The binder covered a largely helical face of an SCP2 domain-containing protein from Pseudomonadota. That surface offered a hydrophobic patch of phenylalanine, leucine, isoleucine and methionine side chains, together with several arginines and lysines and a loop aspartate.

Here is the target: MNSSEVMTRLPDLVNQDTALVRRGRWLSNVFLVEAGTTQFLVHVDKGRLLNVEHGPFVMPSWSFAIRASESVWQRFWQPLPAPGDNDIFALRKTGEMSVEGNLQPFMANLIYIKQVLAMPRALMER

And here is the starting minibinder, 89 residues long: MTKNEIAKEFMKKIDKMSDKELEEFFNRREILEDIQDKLDEKEEKGKFTKVLAKLHKEVNKALDKIEKLGDMPKSDKEIKELAKKVANN

Modelled complex:
Amino acid sequence: MNSSEVMTRLPDLVNQDTALVRRGRWLSNVFLVEAGTTQFLVHVDKGRLLNVEHGPFVMPSWSFAIRASESVWQRFWQPLPAPGDNDIFALRKTGEMSVEGNLQPFMANLIYIKQVLAMPRALMER
Amino acid sequence: MTKNEIAKEFMKKIDKMSDKELEEFFNRREILEDIQDKLDEKEEKGKFTKVLAKLHKEVNKALDKIEKLGDMPKSDKEIKELAKKVANN
């Protein structure tokens, strides 16, 4: 599945997981996910994903951005990613992924965000 | 320090960790957050004992140190013991 297909499915994946939604209960925010030239705005309200907007955008706004190539996201979304491909911070260390913008909401909710972005792995099992 | 400056300093500490250290750090933080969530639920439902209130303070203090210092103040053994105590009360 490409990033656009994954991101379309993301709200349903996250919102059905009541424990994950509860973990994110203090986060109400819009953040950017970038996969190569494709951009997505993820709208979070108290841990629920209200929607994911697909680019291109005119004068968009977000709190923080998580950027990587399409191929990096494909490795990250493998059902059982290789060591180092399974973690945003490991991919940051190699320069393959970036986290930019207002880091406070990202770092304060980092387990939630890691788990939200890993949810598409369930789609890749078949 | 502002909240953003604290977050930047924490990111710098994370960037210095090996992949193994990152995995251990995030696994421990995740389990502590799970324990905190269960304790918060019990508190919200009015099911807090004196033991659970003490454990809640201990878990909150640990998570606060993690966020502010980027350190891990609890071992795997200590975290497992906390999880067991919460489950048994």
């Amino acid at each position: 599945m490409n990033s656009s297909e994954v991101m379309t499915r993301l709200p349903d994946l996250v919102n059905q997981d009541t424990a994950l939604v509860r973990r994110g209960r203090w986060l109400s925010n819009v953040f950017l996910v970038e996969a190569g030239t494709t951009q997505f705005l993820v709208h979070v309200d108290k841990g629920r994903l209200l929607n994911v907007e697909h680019g291109p955008f005119v004068m968009p706004s977000w709190s923080f951005a998580i950027r990587a190539s399409e191929s990096v996201w494909q490795r990250f979304w493998q059902p059982l990613p290789a060591p180092g491909d399974n973690d945003i911070f490991a991919l940051r260390k190699t320069g393959e992924m970036s986290v930019e913008g207002n880091l406070q909401p990202f770092m304060a909710n980092l387990i939630y965000i890691k788990q939200v972005l890993a949810m598409p792995r369930a789609l890749m099992e078949r | 320090m502002t909240k953003n400056e604290i977050a930047k300093e924490f990111m710098k500490k994370i960037d210095k960790m090996s992949d193994k250290e990152l995995e251990e750090f995030f696994n421990r933080r995740e389990i502590l957050e799970d324990i905190q969530d269960k304790l918060d639920e019990k508190e919200e439902k009015g099911k807090f004992t004196k033991v659970l209130a003490k454990l809640h303070k201990e878990v909150n203090k640990a998570l606060d140190k993690i966020e502010k210092l980027g350190d891990m103040p609890k071992s795997d053994k200590e975290i497992k013991e906390l999880a067991k105590k919460v489950a048994n009360n």

Every structure and outcome here was computed, so these are predictions of binding, with nothing measured.

The binder's first helix lay against target Phe89, Leu103 and Met107, while its second ran past target Ile111 toward Arg22, Arg23 and Arg25. Each design made one or two swaps in the parent sequence, meaning the best binder up to that point, and only an improvement replaced it.

## Design 1: Lys3→Asn

Binder Lys3, early in the first helix, rested against target Gln104. With Lys3→Asn in place, the binder was predicted to match the parent sequence. Asparagine kept the same contact, which suggested that neither lysine's length nor its charge was needed.

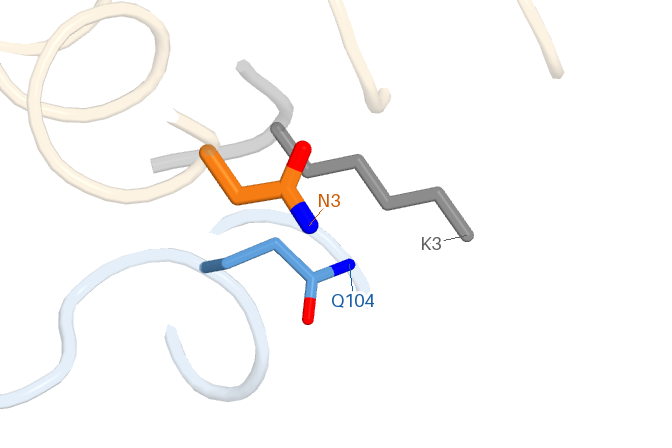
Lys3→Asn beside target Gln104, with the old side chain gray, the new one orange and the target blue. Dashes in these pictures mark polar contacts in a single prediction; the text follows the consensus of the predictions, so the two can differ.

## Design 2: Leu22→Ile

In the second helix, binder Leu22 only grazed target Asp87, Phe89 and Lys93. Under Leu22→Ile, computed affinity held steady. Isoleucine settled against Phe89 and Lys93, but rearranging a hydrocarbon side chain apparently added little.

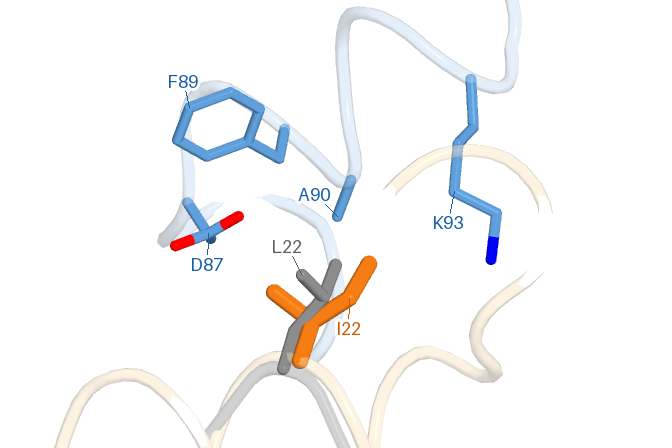
Leu22→Ile with target Asp87, Phe89, Ala90 and Lys93.

## Design 3: Lys3→Val and Glu33→His

Binder Lys3 touched target Gln104, while binder Glu33 formed a salt bridge with target Arg23 and leaned on Ile111. With both swaps in place, modelled binding was far weaker than for the parent sequence.

Valine still met Gln104 and histidine still met Ile111, but the salt bridge was gone, as were contacts from binder Ala7 to target Met107 and binder Phe26 to target Lys114. A mostly neutral histidine is a poor substitute for a carboxylate beside arginine, so that swap was the likelier cause, though it was not tested alone.

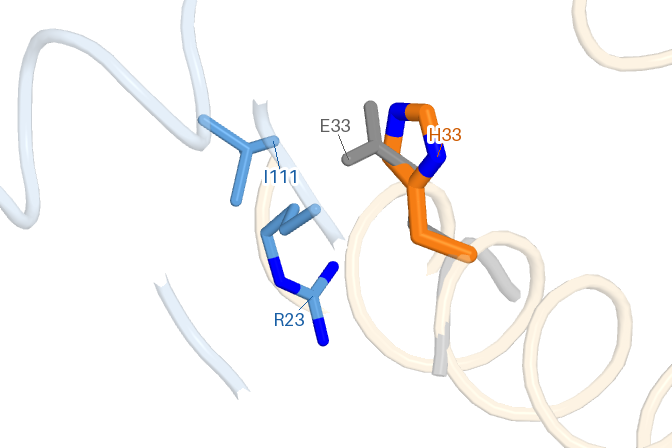
Glu33→His with target Arg23 and Ile111.

## Design 4: Glu30→Tyr

Binder Glu30 lay against target Ile111 and hydrogen-bonded to Gln115. Carrying Glu30→Tyr, the binder was expected to attach less firmly. The ring touched target Arg23, Ile111 and Gln115 but made no hydrogen bond. Extra bulk probably could not repay the loss of that bond and of a negative charge near basic residues.

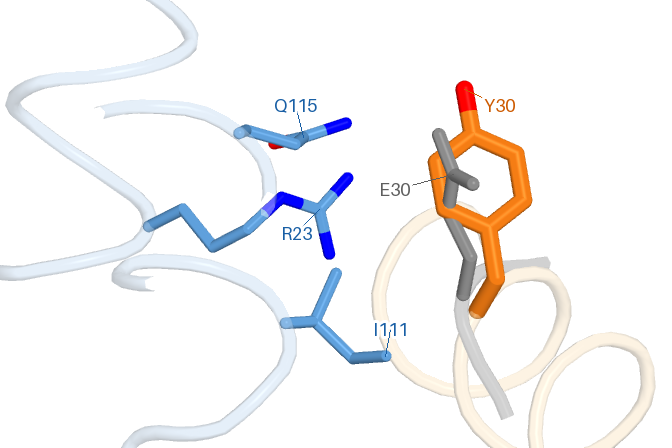
Glu30→Tyr with target Arg23, Ile111 and Gln115.

## Design 5: Ala7→Asn

In the first helix, binder Ala7 nestled against target Leu103, Gln104 and Met107. For the binder carrying Ala7→Asn, predicted association was on par with the parent sequence. Asparagine kept Leu103 and Met107, while binder Met11 lost touch with target Phe106. A modest increase in size seemed tolerable.

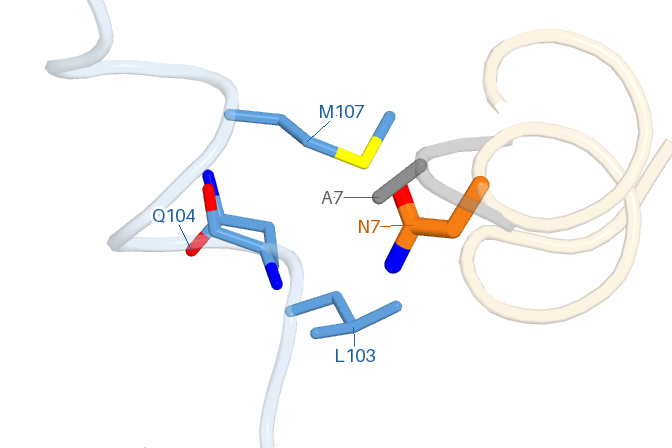
Ala7→Asn with target Leu103, Gln104 and Met107.

## Design 6: Asp19→Arg

Binder Asp19, near the start of the second helix, made a salt bridge with target Lys93. With Asp19→Arg, computed binding came out about equal to that of the parent sequence. Arginine gave up the bridge and touched target Gly84, and binder Asp15 gained a backbone hydrogen bond with Lys93. The bridge was apparently dispensable, or its loss was offset.

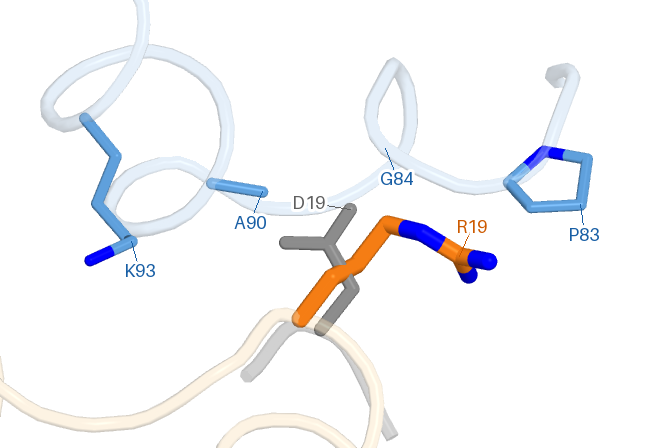
Asp19→Arg with target Pro83, Gly84, Ala90 and Lys93.

## Design 7: Phe26→Val and Glu44→Ile

Binder Phe26 sat among target Phe89, Leu110, Ile111 and Lys114, and binder Glu44 paired with target Arg22. With both swaps in place, the modelled binder appeared to match the parent sequence.

Valine reached only Lys114, and isoleucine had no lasting contact. A new salt bridge from binder Asp37 to target Arg23 may have compensated, but the contacts did not really explain why so much lost packing cost so little.

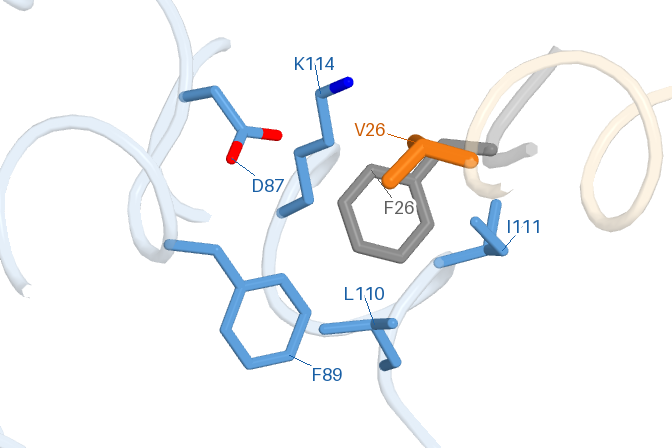
Phe26→Val with target Asp87, Phe89, Leu110, Ile111 and Lys114.

## Design 8: Ala7→Phe and Asp40→Asn

Binder Ala7 touched target Leu103, Gln104 and Met107, and binder Asp40 formed a salt bridge with target Arg25. Under these swaps, predicted affinity went down.

Phenylalanine kept Leu103 and Met107, but binder Met11 lost target Leu103 and Phe106, and the asparagine only brushed Arg25. The ring may have crowded its neighbour, the missing salt bridge may have mattered, or both.

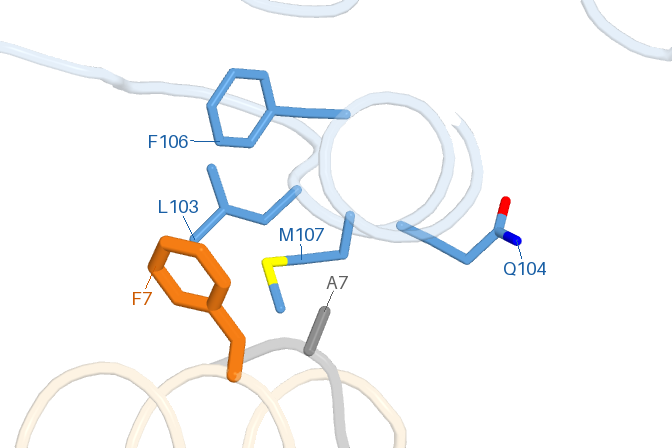
Ala7→Phe with target Leu103, Gln104, Phe106 and Met107.

## Design 9: Phe25→Tyr and Ile31→Lys

Binder Phe25 and Ile31, both in the second helix, had no consistent contact with the target. With the two swaps in place, computed binding was stronger than for the parent sequence, and both were carried forward.

Neither new residue engaged the target, so the contacts offered no explanation. More polar side chains might have suited the binder's own fold or surface, but neither swap could be credited separately.

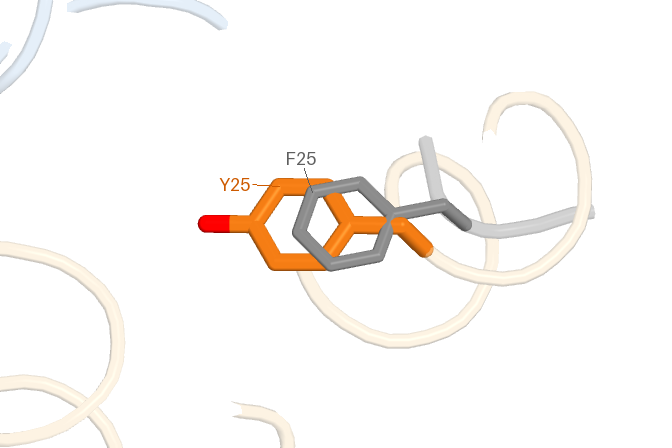
Phe25→Tyr, with no target residue near enough to be drawn.

## Design 10: Leu22→Arg

In the new parent sequence, binder Leu22 rested on target Phe89. Carrying Leu22→Arg, the binder was predicted to attach more firmly, and the swap was kept.

Arginine retained Phe89 and formed a salt bridge with target Asp87, while binder Met11 gained target Val99. Arginine can lay its hydrocarbon stem against a ring while its tip pairs with an acid. That combination probably outweighed having the positive charge of target Lys93 nearby.

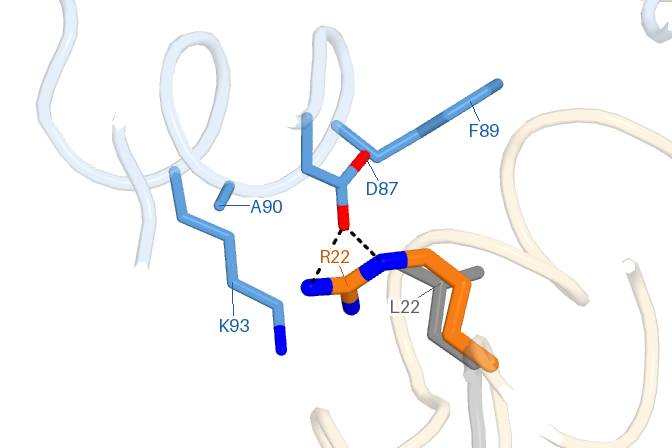
Leu22→Arg with target Asp87, Phe89, Ala90 and Lys93.

## Design 11: Phe10→Leu

Binder Phe10, in the first helix, leaned on target Met107. For the binder carrying Phe10→Leu, modelled association was favored over the parent sequence, so this swap joined it.

Leucine touched the same methionine. Binder Lys3 and Ala7 picked up target Gln104 and Met107, respectively, although binder Asn4 lost a hydrogen bond to the target backbone. The smaller side chain may have let the helix seat more comfortably.

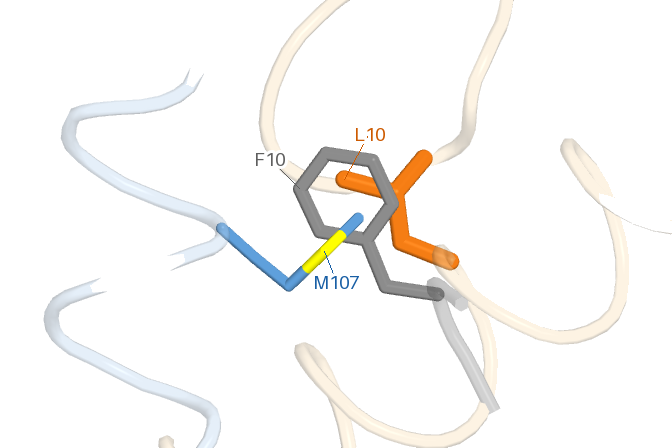
Phe10→Leu with target Met107.

## Design 12: Asn4→Thr and Asp19→Phe

Binder Asn4 skimmed target Asn102 and Gln104, and binder Asp19 now made only glancing contact with target Lys93. With these swaps, predicted binding came out about equal to that of the parent sequence. Threonine stayed peripheral, and phenylalanine reached target Pro83 and Gly84. Packing at this edge seemed to bring no net benefit.

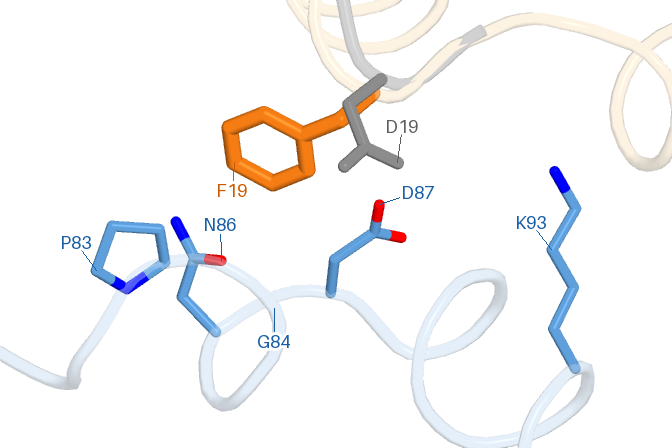
Asp19→Phe with target Pro83, Gly84, Asn86, Asp87 and Lys93.

## Design 13: Lys3→Leu

Binder Lys3 lay against target Gln104. With Lys3→Leu in place, the binder was predicted to match the parent sequence. Leucine held that contact, as lysine, asparagine and valine had, so the position looked indifferent to side-chain chemistry.

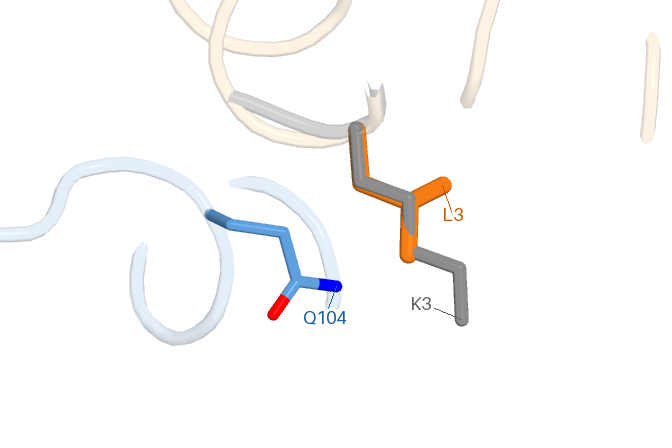
Lys3→Leu with target Gln104.

## Design 14: Ala7→Phe and Glu41→Asn

Binder Ala7 met target Leu103, Gln104 and Met107, while binder Glu41 hardly reached target Arg22. Under these swaps, computed affinity fell.

The ring added target Ala108, and the asparagine remained marginal. Binder Met11 again lost target Phe106, although that loss had been tolerated with Ala7→Asn. Two setbacks with phenylalanine pointed to excess bulk at position 7, but both designs also removed an acid near the target's arginines.

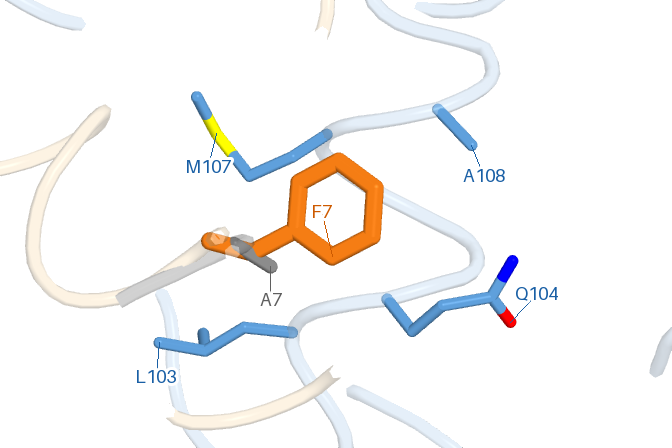
Ala7→Phe with target Leu103, Gln104, Met107 and Ala108.

## Design 15: Asp19→Leu and Arg22→Gln

Binder Asp19 grazed target Lys93, while the binder's Arg22 paired with target Asp87 and touched Phe89 and Ala90. With both swaps in place, modelled binding was about the same as for the parent sequence.

Glutamine lost the salt bridge and kept only faint contacts. Leucine, however, settled on target Ala90 and Lys93, and binder Glu41 paired with the target's Arg22. Gains and losses may have cancelled.

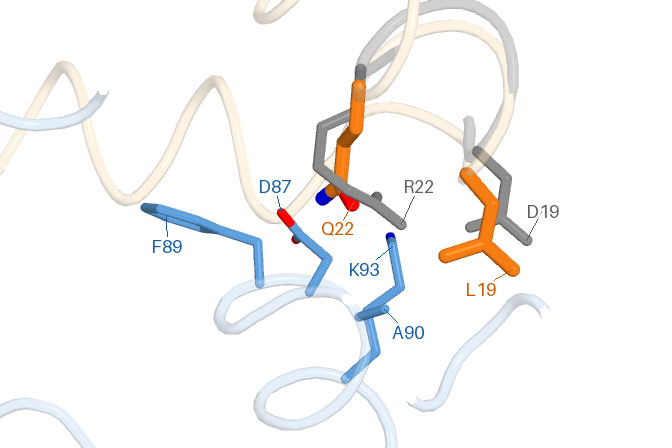
Arg22→Gln and Asp19→Leu with target Asp87, Phe89, Ala90 and Lys93.

## Design 16: Glu30→Asp

Binder Glu30 still touched target Ile111 and hydrogen-bonded to Gln115. Carrying Glu30→Asp, the binder was expected to attach with equal firmness. Aspartate preserved both interactions and added a salt bridge with target Arg23. Set beside the tyrosine result, this suggested that the carboxylate mattered more than its exact reach.

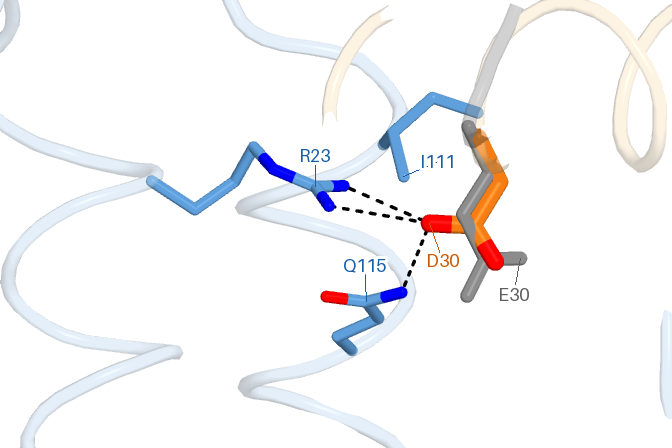
Glu30→Asp with target Arg23, Ile111 and Gln115.

## Design 17: Phe26→Val and Glu33→Tyr

Binder Phe26 covered target Phe89, Leu110 and Ile111, while binder Glu33 paired with target Arg23 and touched Ile111. For the binder carrying both swaps, predicted association was disfavored relative to the parent sequence.

Valine reached only target Lys114, and tyrosine lay against Arg23 and Ile111 without a salt bridge. Neighbouring binder acids also changed partners. Because Phe26→Val had been tolerated earlier, albeit in another background, losing Glu33 was the likelier cause.

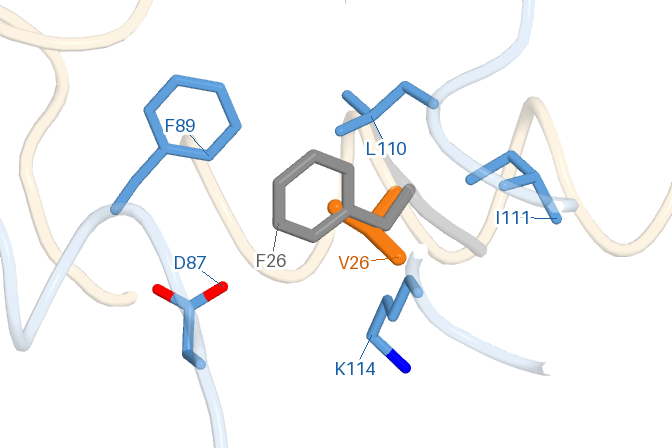
Phe26→Val with target Asp87, Phe89, Leu110, Ile111 and Lys114.

## Design 18: Asn4→Ser

Binder Asn4 lightly touched target Asn102 and Gln104. With Asn4→Ser, computed binding came out level with the parent sequence. Serine merely brushed Gln104, consistent with a position that contributed little.

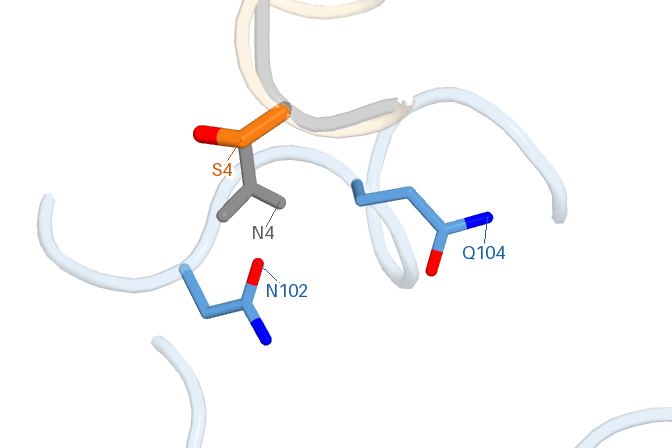
Asn4→Ser with target Asn102 and Gln104.

## Design 19: Phe26→Tyr and Asp37→Lys

Binder Phe26 rested on target Phe89, Leu110 and Ile111. Binder Asp37 had a salt bridge with target Arg25 and a backbone hydrogen bond with target Arg22. With both swaps in place, the modelled binder appeared to match the parent sequence.

Tyrosine left Phe89 but kept Leu110 and Ile111, reached target Lys114 and hydrogen-bonded to Asp87. Lysine lost both polar interactions and simply lay against target Arg22. The hydroxyl's new bond may have offset those losses.

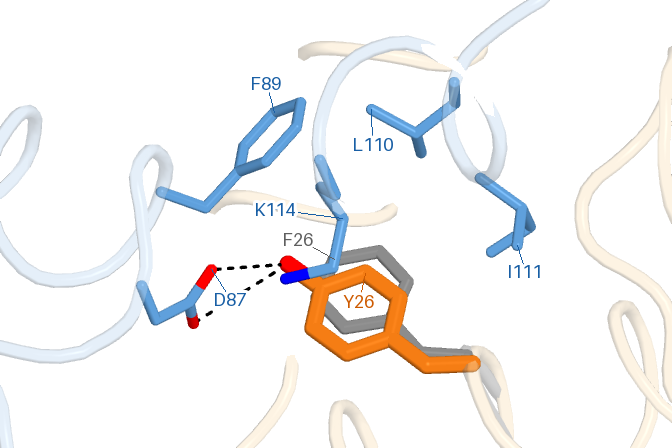
Phe26→Tyr with target Asp87, Phe89, Leu110, Ile111 and Lys114.

## What the target wanted

The best binder overall was design 11, which carried Phe10→Leu, Leu22→Arg, Phe25→Tyr and Ile31→Lys. Its predicted binding was far better than that of the start, and its interface was modelled with confidence.

Here is its sequence: MTKNEIAKELMKKIDKMSDKEREEYFNRREKLEDIQDKLDEKEEKGKFTKVLAKLHKEVNKALDKIEKLGDMPKSDKEIKELAKKVANN

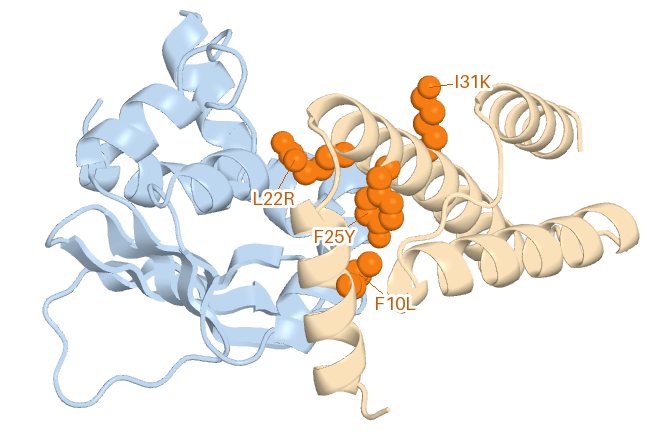
The whole final complex, with the target pale blue, the binder pale orange and the side chains that differ from the start as orange spheres.

So what did the predictions favor? In the first helix, it was compact hydrophobic packing around target Met107, with a small residue at binder position 7 and leucine over phenylalanine at 10. Binder Met11 spanned the hydrophobic patch, Ile14 met target Phe89, and binder Asp15 paired with target Arg92, though none of these was varied.

In the second helix, the predictions favored arginine over leucine at binder position 22, facing target Asp87 and Phe89. They favored an acid at 30, beside target Gln115, and probably at 33, beside target Arg23. Binder Tyr25 and Lys31 helped as a pair without steady contact. Binder Phe26 covered the hydrophobic patch, yet valine and tyrosine were each tolerated in one pairing, as was losing the acid at 37 or 44. Binder Arg29, bonded to the target backbone, and Asp34, paired with target Arg23, went untested, while binder positions 3, 4 and 19 accepted varied side chains.

The changes to avoid, on these predictions, were a bulky ring in place of the acid at binder position 30 and, less certainly because they came with other swaps, a ring at 7 or the loss of the acid at 33.